The binder covers a surface of the target, a bacterial DUF2171 domain-containing protein, made of beta strands and their neighbouring loops. Exposed backbone and hydrophobic side chains lie there among charged residues.

Target sequence: MVERSELHEGMPVWTHRGEKLGYVVEVTDEEFIVEKGMLVWRKGYAVPLEDVREIVADEVYLNHGPDSLLSGPREIERPAKRTTH

Starting minibinder, 63 residues: GLEFPYPILFDMPIDGKDAFLFVNKKGTLYLRYDGYRLRTTDPEIVRRHVALFTEAYERLAAQ

Computed backbone of the complex, before any changes:
Amino acid sequence: MVERSELHEGMPVWTHRGEKLGYVVEVTDEEFIVEKGMLVWRKGYAVPLEDVREIVADEVYLNHGPDSLLSGPREIERPAKRTTH
Amino acid sequence: GLEFPYPILFDMPIDGKDAFLFVNKKGTLYLRYDGYRLRTTDPEIVRRHVALFTEAYERLAAQ
């Protein structure tokens, strides 16, 4: 398991199948948010830190993909930041 | 209050290679392209790169 300090905004994130999930856009204590797409056409995932298998050359590799039932990235609705408060 | 342009995200190919530009809500730009990386809070640099990526996006959308 990697330390939170090893994650930063801008890192590409890859699933266990080698598919790009997106890029890190936010890091919290227990999860990080990954987004892909452009402008208003974005898809987001919340990814638990424990799902990081390794970080190689500033790129994040996960143990699971978004299809995992128990652990891994979970698709999220657009961030709550869409509110003006 | 003022509305902030946040987040701004471009995740698209440029010259056949993945390109990424993200501006977070604090105005920090993260750029990643073909091994080149840039992180800056300079508003002029941020504005210029957003404009460049917007133009590139518009060219892709026209195809």

At the start, the binder's first strand forms backbone hydrogen bonds with target G37 and L39. Its second strand covers target G10, Y23 and V25, while binder R32 and R37 form salt bridges with target D58.

The structures and binding effects described here, however plausible, are computed rather than measured. Each candidate is made from the best design so far, and its mutations carry forward only if it improves on that design.

## Candidate 1

Q: Which prediction fits F20R with K25N: better, worse or tie?

A: Worse. Binder F20, on the second strand, lies against target G10 and Y23, while loop residue K25 makes no lasting contact. The variant cannot be placed reliably. Putting a charge at the aromatic contact is the likelier cause, though neither mutation is tested alone.

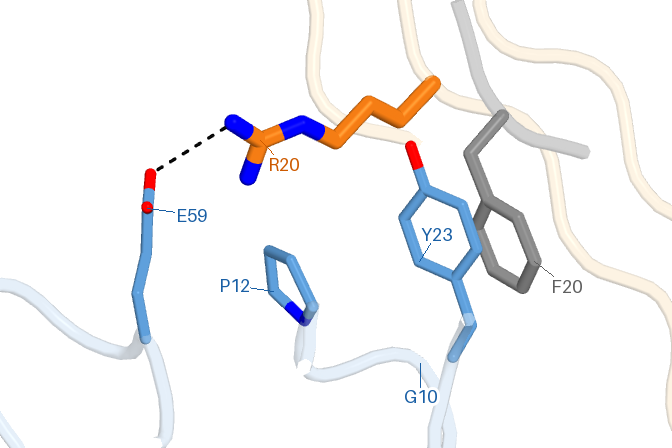
F20R near target G10 and Y23, with the old side chain gray, the new one orange and target residues blue. Throughout, dashed lines are the polar contacts of just the one model drawn; only those that persist from model to model count as bonds in the text.

## Candidate 2

Q: Would L9M change how the binder is predicted to bind?

A: Yes, it is predicted to bind far more strongly, and L9M is kept. Like leucine, this first-strand methionine nestles against target E35, K36, G37 and R42 and shares a backbone hydrogen bond with L39. Its flexible, unbranched chain may fit more comfortably. Elsewhere, binder I8 gains contact with target L39 and binder D11 hydrogen-bonds to target Y23, while binder D18 loses its salt bridge to target K20.

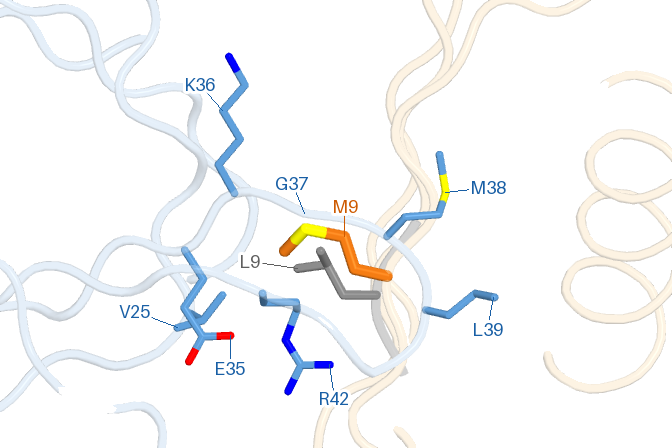
L9M among target E35, K36, G37, L39 and R42.

## Candidate 3

Q: Is the Y6E variant predicted to be the better binder?

A: No, far worse. The loop tyrosine has no stable target contact, and glutamate only grazes target R42. The recently gained binder I8 contact and D11 bond to target Y23 disappear, although D11 bonds to the target G37 backbone and binder D18 recovers its salt bridge. The harm may be indirect.

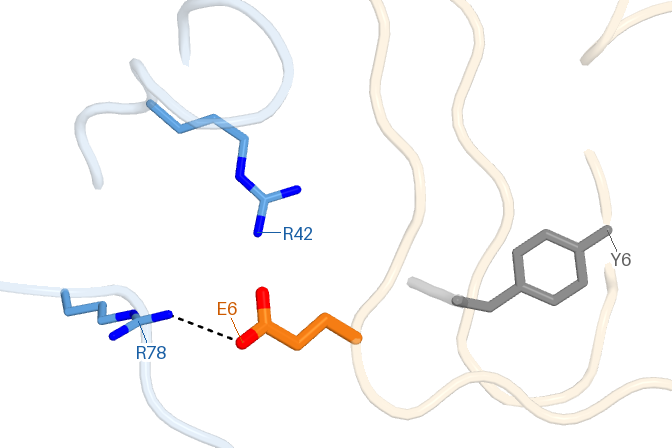
Y6E near target R42 and R78, with the old binder overlaid on the new pose.

## Candidate 4

Q: Does F4M make this a better binder in the prediction?

A: No, a worse one. The loop phenylalanine just brushes target V40, and methionine holds no contact, while binder Y30 gains a hydrogen bond to target E9. These small changes do not explain the decline.

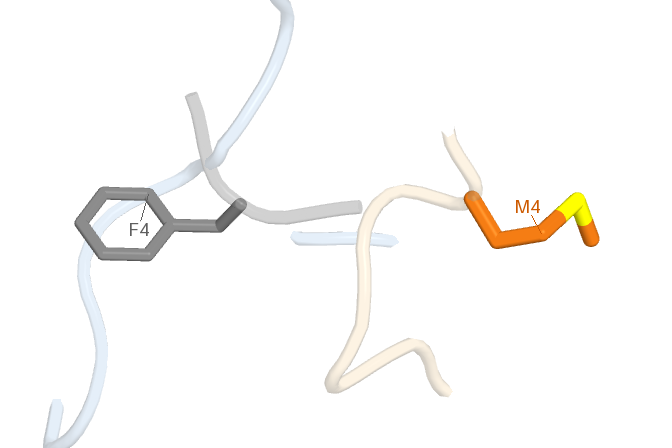
F4M, with the old binder overlaid on the new pose.

## Candidate 5

Q: With M9P and F22H, would you expect a stronger or weaker binder?

A: Much weaker, by prediction. Binder M9 bonds to the target L39 backbone and binder F22 covers target V25; the variant has no dependable pose. Proline lacks an amide hydrogen and may disrupt strand pairing, but the more polar histidine could also contribute.

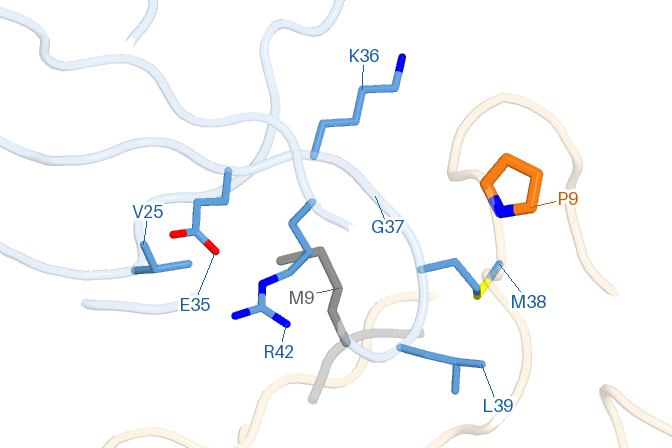
M9P near target G37, L39 and R42, with the variant overlaid on the earlier pose.

## Candidate 6

Q: Would D11M with F20W make the binder better?

A: Probably not; it is predicted to be far worse. Both positions still touch target Y23, and tryptophan retains the contact with target G10, but methionine cannot reproduce aspartate's hydrogen bond to Y23. That loss or the larger ring may outweigh a new bond from binder R32 to the target G10 backbone.

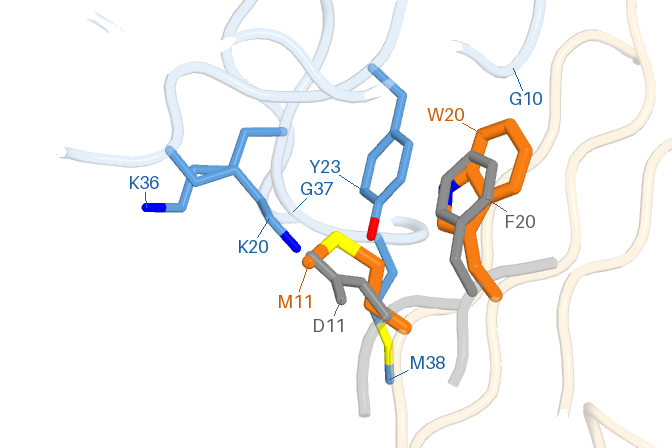
D11M and F20W near target G10 and Y23.

## Candidate 7

Q: How would you tag the prediction for F22L: better, worse or tie?

A: Better, so F22L is kept. Leucine preserves the second strand's contact with target V25, and its smaller size may let the binder settle differently. Binder P7, N24 and Y57 gain contacts with target V25, E9 and W41, respectively. In exchange, binder I8 leaves target L39, binder F10 leaves target M38, and binder D11 loses its hydrogen bond to target Y23.

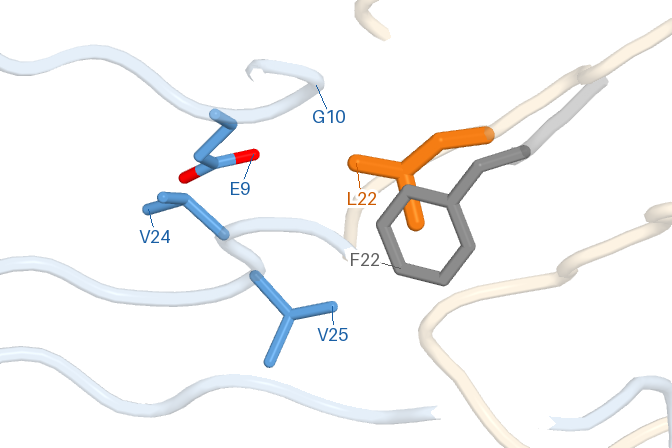
F22L near target E9, G10 and V25.

## Candidate 8

Q: Would F10V bind any differently from the best design so far?

A: Yes, far more weakly in the prediction. Binder F10, on the first strand, rests against target L39, and with valine no convincing complex emerges. Valine is probably too short to cover this hydrophobic patch.

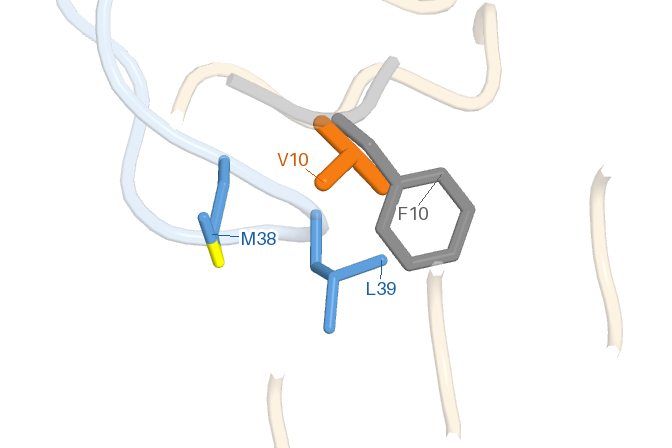
F10V beside target M38 and L39.

## Candidate 9

Q: Is F20Y with R37Q predicted to give the better binder?

A: No, a far worse one. Tyrosine adds a hydroxyl where binder F20 meets target G10 and Y23, and glutamine removes a fourth-strand charge paired with target D58. Either could be responsible, and the new contacts are uncertain.

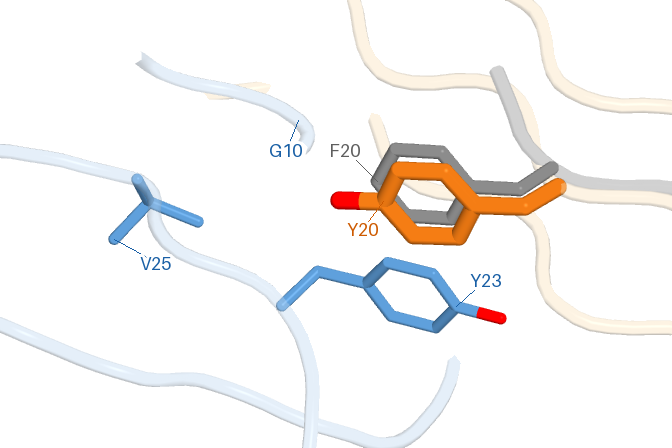
F20Y near target G10, Y23 and V25.

## Candidate 10

Q: Does P7I improve predicted binding?

A: No, it greatly worsens it. Binder P7 touches target V25 and hydrogen-bonds through its backbone to target R42, whereas isoleucine holds neither contact. The binder shifts, and its M9 backbone bond and F10 contact with target L39 are lost, despite renewed bonds to target G37 and K20. Position 7 may help align the first strand.

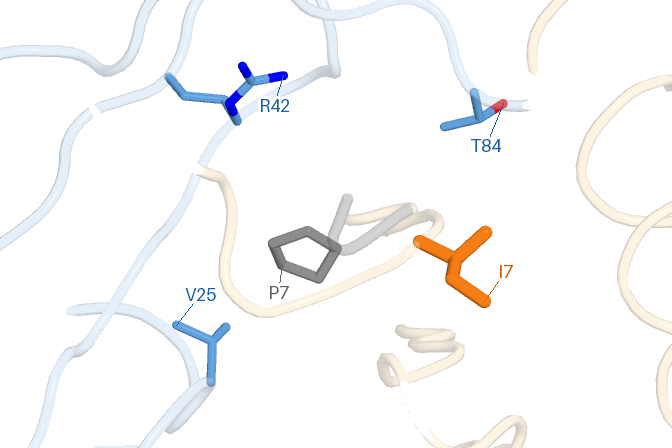
P7I near target V25 and R42.

## Candidate 11

Q: If R32N were made, would you expect stronger or weaker binding?

A: Far weaker, as modelled. From the third strand, binder R32 lies against target P12 and forms salt bridges with D58 and E59. The variant has no reliable placement, probably because short, neutral asparagine lacks both reach and charge.

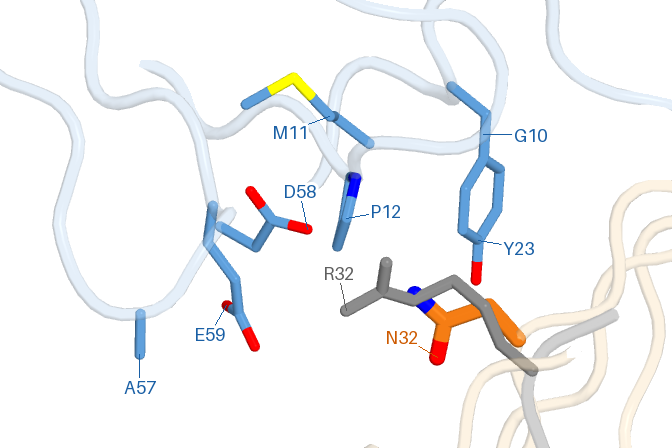
R32N near target P12, D58 and E59.

## Candidate 12

Q: Would P7N with L22Y make the binder better?

A: Probably, yes; the prediction improves and both are kept. Asparagine retains the backbone bond to target R42 and adds another hydrogen bond to it, while tyrosine still covers target V25. Binder I8, F10 and D11 regain what they lost with F22L. Packing is lost between binder positions 7, 9, 12 and 24 and target V25, K36, M38 and E9, respectively. Neither mutation can be credited alone.

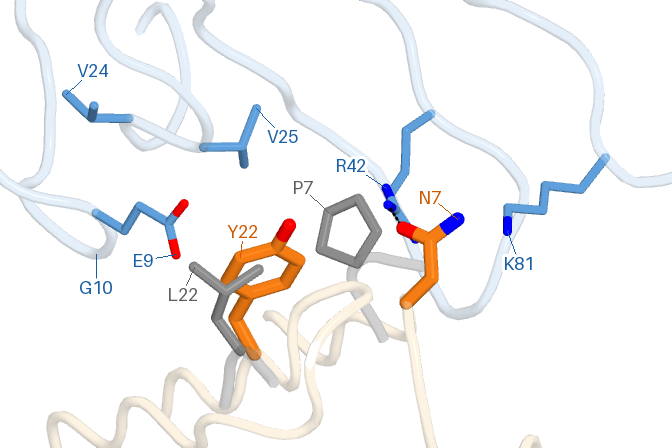
P7N and L22Y near target V25 and R42.

## Candidate 13

Q: Is D11L with R32Q predicted to be better, worse or a tie?

A: Far worse. Leucine cannot make binder D11's side-chain hydrogen bond to target Y23, and glutamine cannot make binder R32's salt bridge to target D58. No trustworthy pose remains, and both losses may matter.

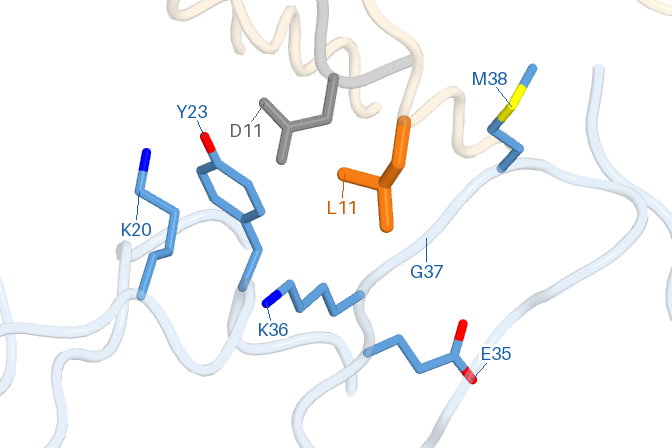
D11L near target K20, Y23 and G37.

## Candidate 14

Q: Would M9I with M12V alter predicted binding?

A: Yes, it becomes far weaker. Binder M9 sits against target E35 and R42, while binder M12 only skims target M38. The variant's placement is unclear, but side chains that branch near the backbone may fit this stretch poorly.

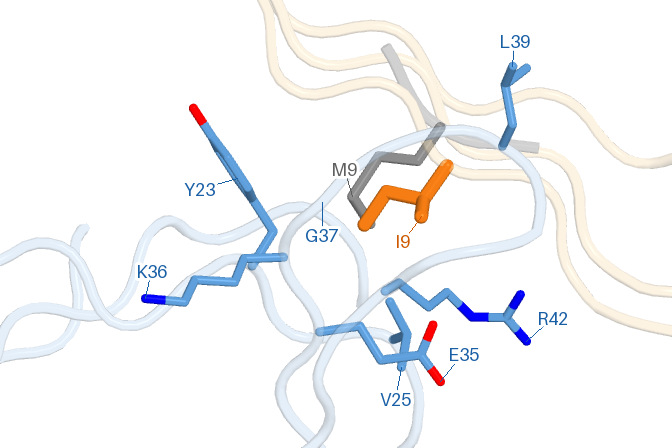
M9I near target E35, L39 and R42.

## Candidate 15

Q: Is the F10K variant predicted to be the better binder?

A: No, far worse. Binder F10 now covers target M38 and L39, and lysine leaves the complex ill-defined. Together with F10V, this suggests a need for a large, nonpolar side chain.

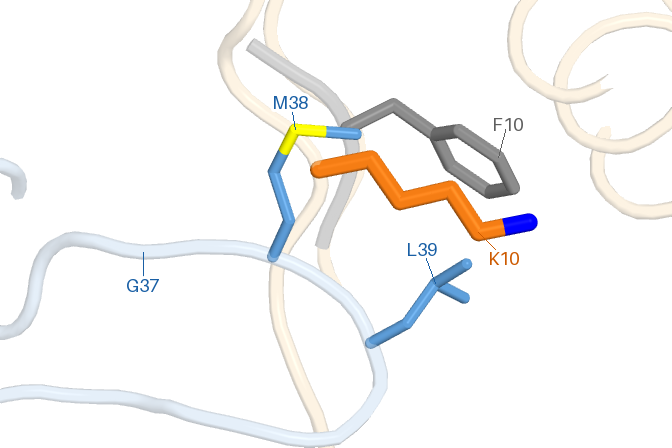
F10K beside target G37, M38 and L39.

## Candidate 16

Q: Does I8Y with M9W make a better binder in the model?

A: No, a much worse one. Binder I8 touches target L39, next to binder M9 at target E35 and R42. Large rings may crowd this strand pairing, though there is no reliable pose to confirm it.

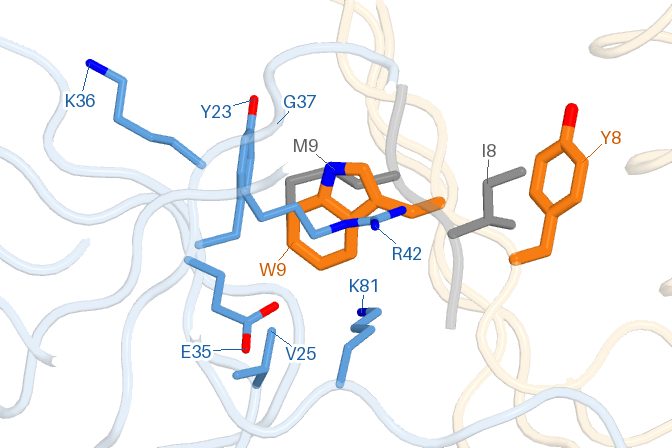
I8Y and M9W near target E35, G37 and R42.

## Candidate 17

Q: With Y57R, would you call the predicted binding stronger or weaker?

A: Much weaker. This helix position touches target M38 and L39 both before and after, so contacts alone do not explain it. A charged group may suit those hydrophobic neighbours less well than a ring.

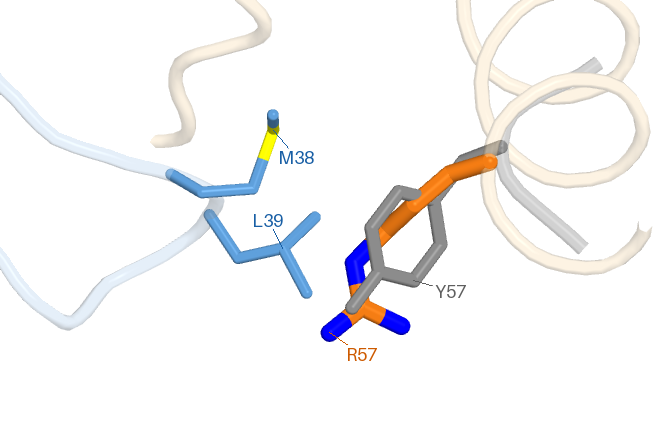
Y57R beside target M38 and L39.

## Candidate 18

Q: Would M9F with R32T make the binder better?

A: Probably not; the prediction is far worse. A rigid ring replaces methionine beside target E35 and R42, and threonine removes the charge facing target D58. The resulting pose is uncertain, and the two effects cannot be separated.

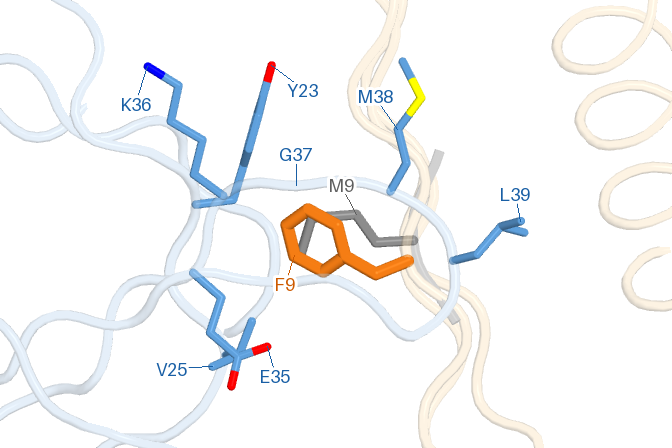
M9F near target E35, G37 and L39.

## Candidate 19

Q: Which tag suits the prediction for R32Y: better, worse or tie?

A: Worse, by a wide margin. Tyrosine hydrogen-bonds to target E59 but gives up the target P12 contact and D58 salt bridge. Binder M9 regains target K36, while binder D11 loses its bond to target Y23. A neutral hydrogen bond seems a poor substitute for the charge pair.

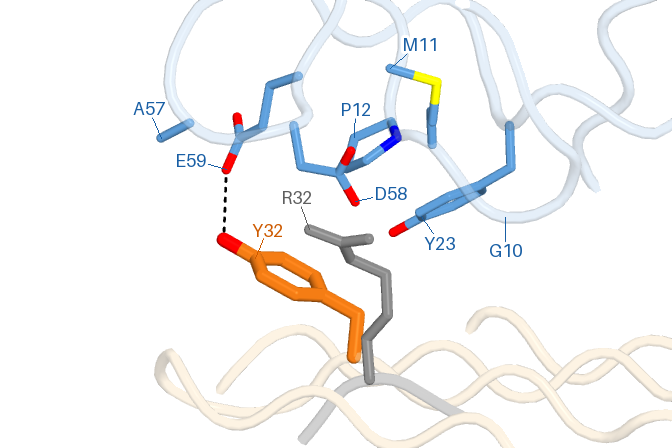
R32Y near target P12, D58 and E59.

## What the target wants

The best design overall is candidate 12, which carries P7N, L9M and F22Y and is predicted to bind far better than the start.

Final sequence: GLEFPYNIMFDMPIDGKDAFLYVNKKGTLYLRYDGYRLRTTDPEIVRRHVALFTEAYERLAAQ

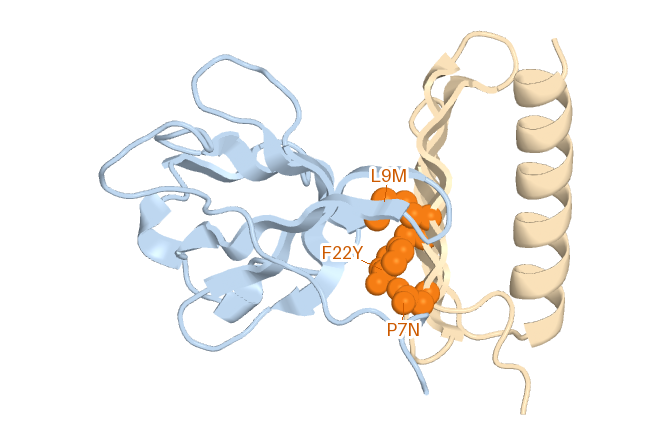
The final complex, with the target pale blue, the binder pale orange and side chains that differ from the start as orange spheres.

The predictions favor a first strand bonded to the target L39 backbone, with flexible methionine at binder position 9 against target E35 and R42. They favor aromatic rings at binder positions 10 and 57 over target M38 and L39, and a long, positive arginine at position 32 across target P12 and D58. Binder N7, bonding to target R42, and binder Y22, covering target V25, are favored as a pair.

The best design also keeps binder D11 and F20 at target Y23, binder R37 at target D58, and binder N24 and Y30 at target E9, though none is tested alone.

The predictions argue against shrinking binder position 10, adding charge at 6, 10 or 57, neutralizing 32, or placing isoleucine at 7 or methionine at 4. Proline, isoleucine and aromatic rings at position 9 also look best avoided, although each appears only alongside another mutation.